# Substitutions in a nanobody against a Prasinovirus acid phosphatase

The target was an acid phosphatase from Prasinovirus, possibly a single domain of the full protein. The site consisted of two helical stretches and their neighbouring loops, and the binder was a 118-residue nanobody (VHH).

Target sequence: MFGQAGPNDAAMFDIDDTLIWTNGEPNVPIIQLLHKMKALGYKIVIITARPGFDFAVQMTRRQLADYGIVYDYLGFTSAETKTLMKRRLGYNFVVSVGDMPTDWTDSKYYINTSSSGHNYGN

Starting nanobody: EVQLVESGGGLVQPGGSLRLSCAASGFTFSYYVLSWVRQAPGKGLEWIGRINVRGVTDYNPSLKSLVTISRDNSKNTLYLQMNSLRAEDTATYYCARISGFDPFTGYWGQGTTVTVSS

This is the structural model for those sequences.
Amino acid sequence: MFGQAGPNDAAMFDIDDTLIWTNGEPNVPIIQLLHKMKALGYKIVIITARPGFDFAVQMTRRQLADYGIVYDYLGFTSAETKTLMKRRLGYNFVVSVGDMPTDWTDSKYYINTSSSGHNYGN
Amino acid sequence: EVQLVESGGGLVQPGGSLRLSCAASGFTFSYYVLSWVRQAPGKGLEWIGRINVRGVTDYNPSLKSLVTISRDNSKNTLYLQMNSLRAEDTATYYCARISGFDPFTGYWGQGTTVTVSS
């Protein structure tokens, strides 16, 4: 259970196999968590290893909007440089949510979405 | 289990209007993008349009003047309003829960038939 956010508190989310499954379907429980964290006042930071060229960024933003996924920051970087991006943003990351060890850095808590047993078609 | 059930089809005269409904169950309706597709007798599938979780719609340009898609998340229901119907709008109309940007991929209902005839 997360409490009300302090002024610099943030929650970090990956996209693929975290907010959106590989088959393009929404991961509803994780999106619900994102919305709850937003309502508690946390900054929502999304960091993805998706390609960062203009067309890919546009498609990513469209997909996030289609599923009602909101954010204060959307970053595109390699998996290995996610930690550097977090440090440069300067938020206090209370939780980091993702499916890879490169997501589970520089936060008080971590949520591993890869251990849920998810299969294609869900 | 995911279920989509279309209703509201029937016989309508040219120039008439009709509202189709799609009752959804077995999933959290408000978190999914939904779409309408139709198939005229002897023809292929024709995408009508889609509506995202925030209510933003996109339509097949050739049908945009004919149709309006809406959703009521409190009733788990998707709607298709059709106006100024013509004989060529005779088809089976399907609702679908889509994934990604492919308008034909996802879970589909069994359809409801609209016949436009004088």

All structures and outcomes here were computed from predicted interfaces, and none was measured. Numbering is sequential along each chain and follows no antibody scheme.

On the target, a loop carrying N23, E25 and P26 led into a helix presenting V28, I31, Q32 and H35. A second helix supplied R62, Q63, D66 and Y67. In the starting model, the nanobody's first binding loop, CDR1, touched both helices, CDR2 lay around target D66, and CDR3 reached the E25 loop and the second helix. Each variant was made from, and compared with, the best design so far, called the current lead.

## F101K and Y107R

Two aromatic CDR3 residues became positively charged. F101 had rested against target M59, R62 and Q63, while Y107 had grazed target E25. The variant came out behind in the prediction, with no reliable placement on the target. Losing the ring at 101 may have cost packing, but the two effects could not be separated.

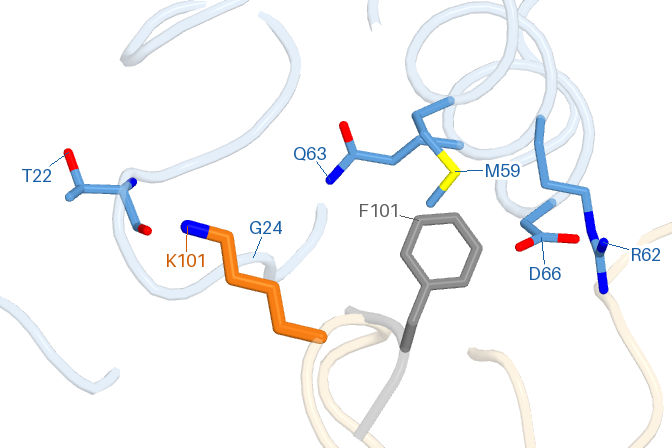
F101K laid onto the earlier design's pose, with the old side chain gray, the new one orange, and target residues including M59, R62 and Q63 blue. Each close-up shows one of several predicted models, with close polar atoms joined by dashes; the description keeps to bonds found in a majority of the models.

## N52S

Serine replaced N52 in CDR2, which had packed against target D66 and hydrogen-bonded to it. This was predicted to destabilize the complex greatly, and no dependable pose emerged. Serine can also donate a hydrogen bond, but it is shorter and probably could not reach as the amide had.

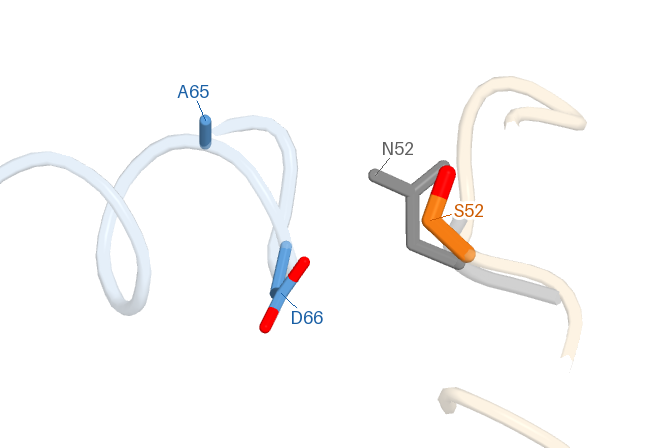
N52S on the earlier design's pose, beside target A65 and D66.

## Y31V

In CDR1, Y31 became valine. The tyrosine had lain across target V28, I31, Q32 and H35, with a hydrogen bond to H35. The variant fell far behind in the prediction and could not be placed with confidence. A small, branched side chain probably covered too little of this helix, and it offered no hydrogen bond.

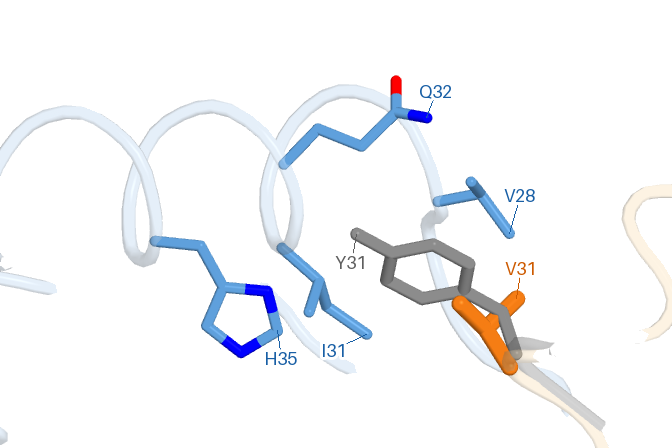
Y31V on the earlier design's pose, with target V28, I31, Q32 and H35.

## F101Y

This substitution added a hydroxyl to the CDR3 ring that had touched target M59, R62 and Q63. The prediction was about level, so the starting design remained the current lead. Y101 made no consistent target contact, suggesting that the original ring's particular contacts were dispensable.

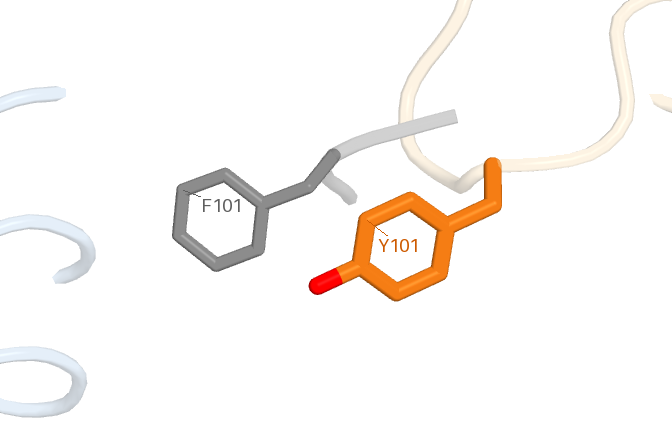
F101Y with the old binder laid onto the new pose and no target residue near enough to draw.

## S99P

Proline replaced S99 in CDR3, which had hydrogen-bonded to the backbone of target N23 and packed against G24 and E25. The variant came out roughly even in the prediction and was not kept. P99 retained only the E25 contact. Either the lost bond mattered little, or a stiffer loop made up for it.

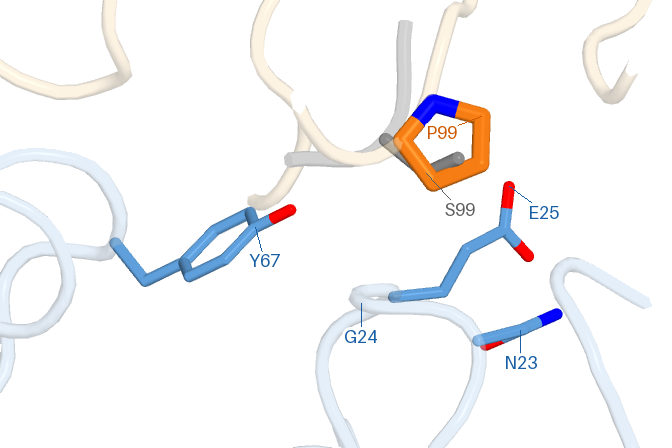
S99P with target N23, G24, E25 and Y67.

## V33I and F101Y

V33 in CDR1, which had sat against target D66 and Y67, became isoleucine. F101, beside target M59, R62 and Q63, again became tyrosine. Together they were predicted to stabilize the complex, and this variant became the current lead.

I33 kept both neighbours, and Y101 packed against target Q63. Target R62 lost its salt bridge to binder D58, but also its proximity to the like-charged binder R50. Since F101Y alone had changed little, the gain seemed to need the larger I33, either for its own packing or in cooperation with Y101.

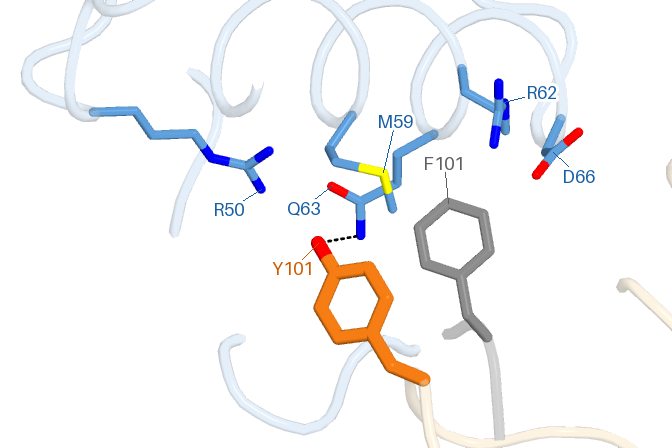
F101Y with target R50, M59, R62, Q63 and D66.

## N52I and S99R

Binder N52, the hydrogen-bond partner of target D66, became isoleucine, and S99, now touching only target E25, became arginine. The prediction put this variant far behind, without a trustworthy pose. Isoleucine's side chain cannot hydrogen-bond to a carboxylate, a likely cost given N52S, though the bulky arginine may have contributed.

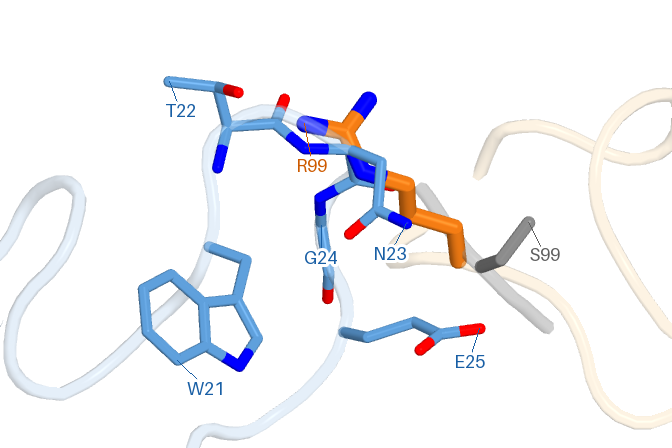
S99R on the earlier design's pose, along target W21 to E25.

## R97Y and S99N

Both substitutions were in CDR3, where R97 had formed a salt bridge with target E25 and S99 had packed against the same glutamate. They were predicted to destabilize the complex severely, leaving its arrangement uncertain. Loss of the charge pair was a plausible cause, although S99N could not be excluded.

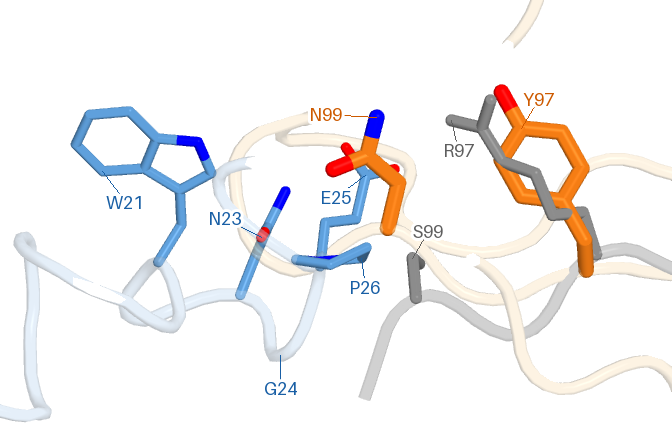
R97Y and S99N on the earlier design's pose, near target N23, G24, E25 and P26.

## R97G

Here binder R97 alone changed, giving up the side chain that had paired with target E25. The variant came out far behind in the prediction, with no convincing pose. This isolated position 97 and pointed to the salt bridge, although glycine may also have loosened the base of CDR3.

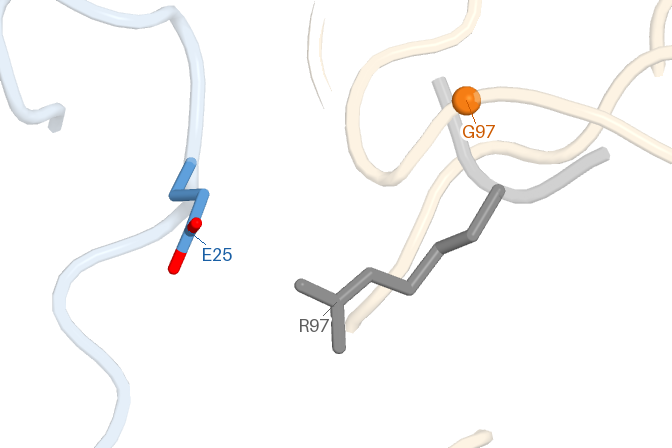
R97G with target E25.

## Y32H and S99E

Y32 in CDR1, which had packed against target P26 and V28, became histidine. Binder S99, next to target E25, became glutamate. A large destabilization was predicted, and the nanobody had no clear placement. Histidine may have covered the nonpolar patch poorly, and the new glutamate may have been repelled by E25.

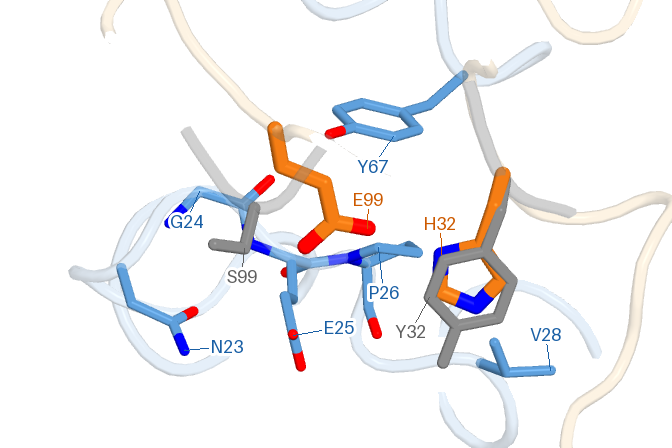
Y32H and S99E on the earlier design's pose, near target E25, P26 and V28.

## Y31H

Histidine replaced the CDR1 tyrosine lying on target V28, I31, Q32 and H35. In the prediction the variant trailed far behind and lacked a reliable pose. An aromatic ring able to hydrogen-bond was apparently insufficient, perhaps because histidine is shorter and more polar than tyrosine.

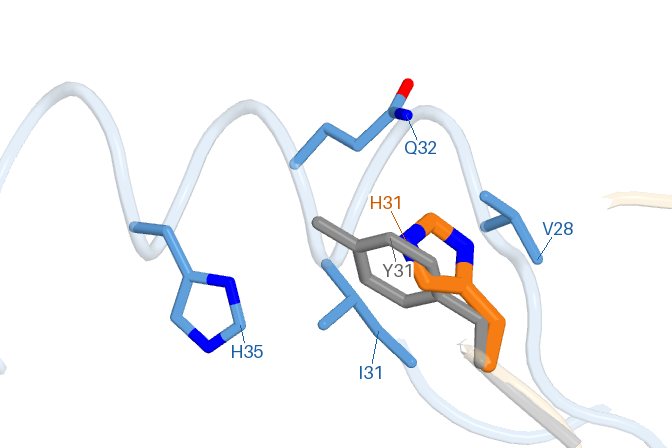
Y31H on the earlier design's pose, facing target V28, I31, Q32 and H35.

## I98L and Y107H

In CDR3, I98 had made no consistent target contact, and Y107 had only brushed target E25. With leucine and histidine in their places, the variant came out ahead in the prediction and became the current lead.

Neither new residue touched the target steadily. Elsewhere, binder Y101 gained packing on target N23 and lost it on Q63, while binder I33 lost contact with target D66. Target R62 again formed a salt bridge with binder D58 and lay near binder R50. Direct contacts did not explain the gain, which may have come from a change in the shape of CDR3.

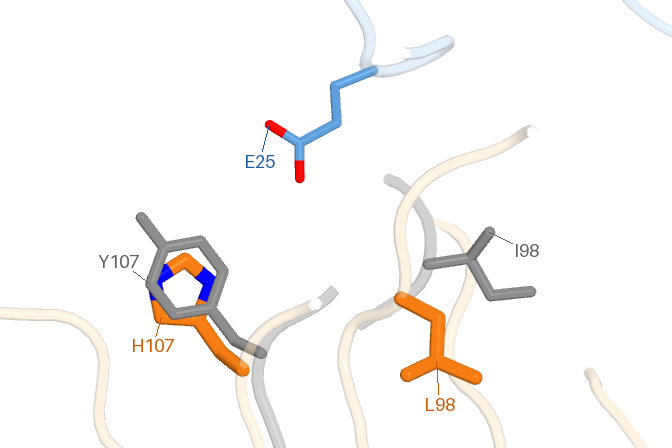
I98L and Y107H with target E25.

## N52D and Y101L

Binder N52, hydrogen-bonded to target D66, became aspartate. Binder Y101, which lay against target T22, N23 and G24 and hydrogen-bonded to Q63, became leucine. The pair was predicted to destabilize the complex greatly.

The pose shifted, and D52 sat against target D66, bringing two negative charges together. L101 touched only target N23, and binder G100 lost its backbone hydrogen bond to that residue. Repulsion and reduced loop contact probably both played a part.

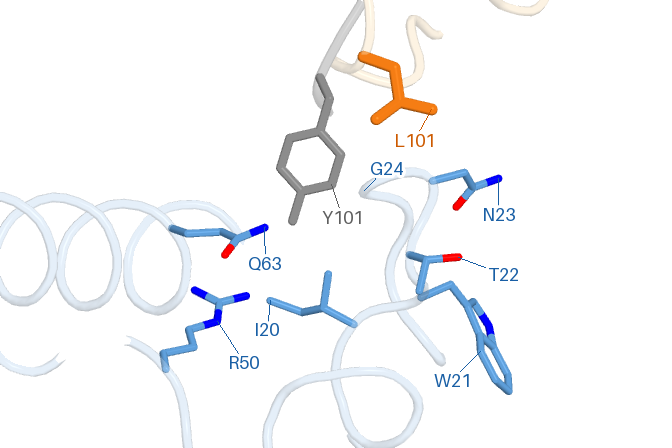
Y101L with target I20 to G24, R50 and Q63.

## Y31L

Leucine took the place of binder Y31, which had covered target V28, I31, Q32 and H35 and hydrogen-bonded to the histidine. The variant landed far behind in the prediction, its pose unresolved. Although larger than valine, leucine still lacks a flat ring and a polar tip, so hydrophobicity alone seemed inadequate.

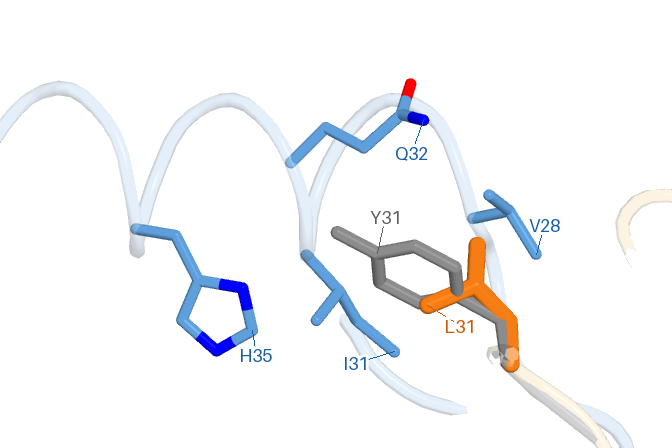
Y31L on the earlier design's pose, against target V28, I31, Q32 and H35.

## N52R and R54A

In CDR2, arginine replaced N52, the partner of target D66, and alanine replaced R54, which had rested on target A65 and G68. The complex was predicted to be much less stable, and no credible pose was found. Arginine complements aspartate in charge, but it may have been too long for this space. The effect of R54A was not isolated.

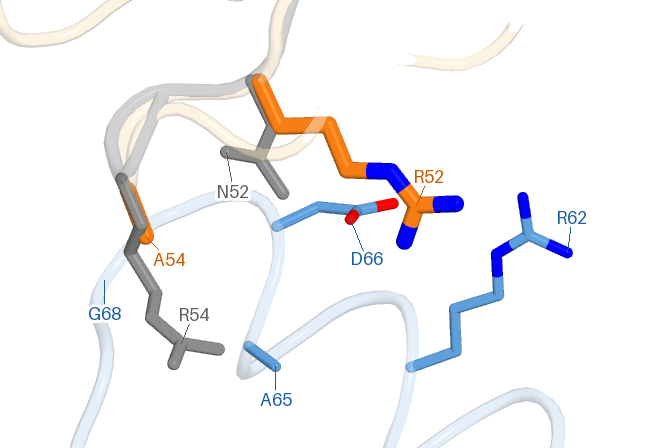
N52R and R54A on the earlier design's pose, with target R62, A65, D66 and G68.

## Y31F and R50N

Binder Y31, packed along the first helix, lost the hydroxyl available for bonding to target H35. Binder R50 in CDR2, which had formed a salt bridge with target D66 while lying near target R62, became asparagine. The variant came out far behind in the prediction and had no dependable placement. Each substitution removed a polar interaction, and either loss could have been responsible.

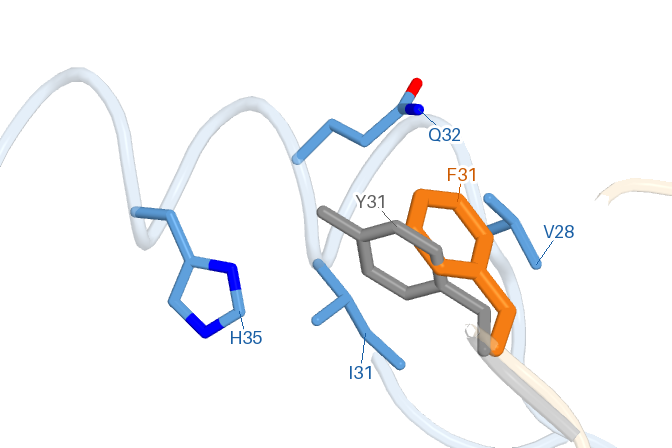
Y31F on the earlier design's pose, beside target V28, I31, Q32 and H35.

## Y31N and R97N

Asparagine replaced both binder Y31, on the target helix from V28 to H35, and binder R97, paired with target E25. This was predicted to destabilize the complex heavily, and the pose was uncertain. The result agreed with the single substitutions at both positions, probably reflecting lost helix packing and a lost salt bridge.

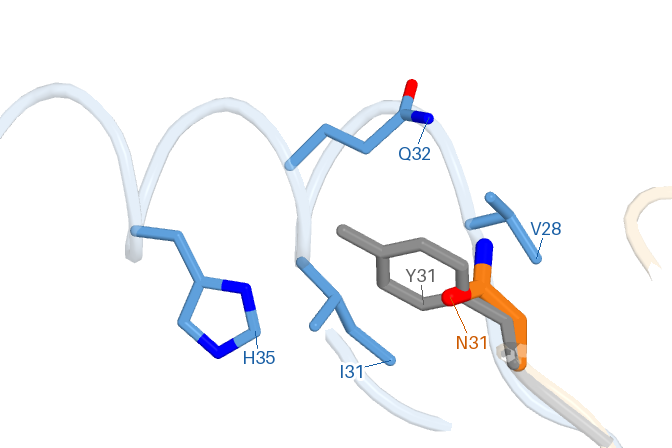
Y31N on the earlier design's pose, near target V28, I31, Q32 and H35.

## Y31F and I33V

In CDR1, phenylalanine replaced Y31, the hydrogen-bond partner of target H35, while I33, touching target Y67, returned to valine. The prediction left the variant far behind, with no secure pose. Valine had been compatible with the starting interface, so suspicion fell on the missing hydroxyl, although Y31F was never tested alone.

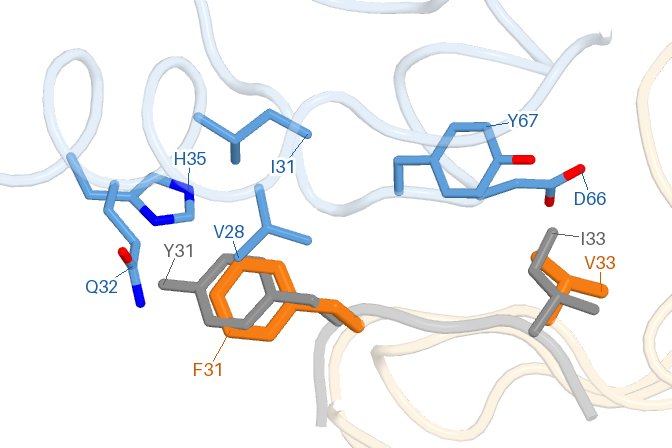
Y31F and I33V with target V28, I31, Q32, H35, D66 and Y67.

## R54V

Valine replaced the CDR2 arginine that had packed against target A65 and G68. The substitution was predicted to stabilize the complex greatly, and the variant became the current lead.

V54 only skimmed those two residues, while binder Y101 regained packing against target Q63. Such modest contact changes did not fully explain the gain. Removing a long, flexible, charged side chain that had no salt-bridge partner may have let the nanobody settle more favorably.

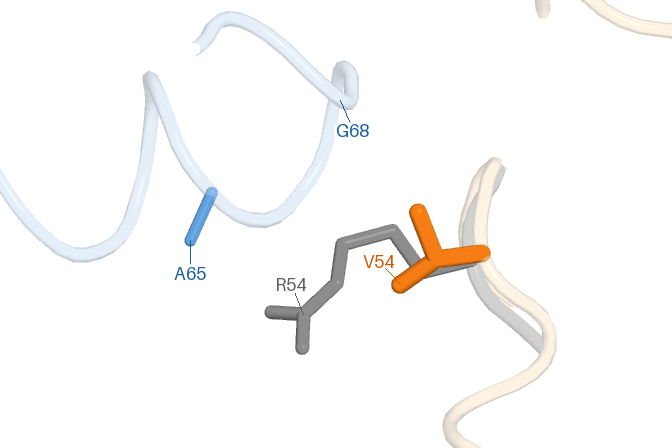
R54V with target A65 and G68.

## The resulting design and the target's preferences

The best design overall carried V33I, R54V, I98L, F101Y and Y107H, and it came out far ahead of the start in the prediction, with a confidently modelled interface.

Final nanobody: EVQLVESGGGLVQPGGSLRLSCAASGFTFSYYILSWVRQAPGKGLEWIGRINVVGVTDYNPSLKSLVTISRDNSKNTLYLQMNSLRAEDTATYYCARLSGYDPFTGHWGQGTTVTVSS

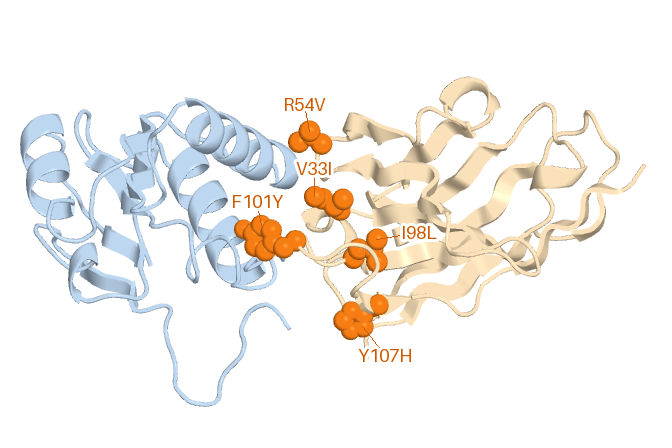
The whole final complex, with the target pale blue, the binder pale orange, and side chains that differ from the start as orange spheres.

The predictions favored tyrosine at binder position 31, spanning target V28, I31, Q32 and H35 and hydrogen-bonding to H35. They also favored a partner for each of two target acids: binder R97 for E25, and the neutral amide of binder N52 for D66. Single substitutions supported all three positions. Target D66 also received a salt bridge from binder R50 and a backbone hydrogen bond from binder V53, while binder Y32 covered target P26 and V28, but those contributions were never isolated.

Around this core, the predictions preferred compact valine to arginine at binder position 54. They favored I33, against target Y67, in combination with Y101, which finally packed on target T22, N23, G24 and Q63 and hydrogen-bonded to target R50 and Q63. Binder L98 and H107 helped as a pair, apparently indirectly.

The changes to avoid, by these predictions, were shrinking binder Y31 or, probably, removing its hydroxyl, stripping the charge from R97, and shortening N52. Charged or purely hydrophobic residues at 52 also appeared unfavorable, though each was tested only alongside another substitution.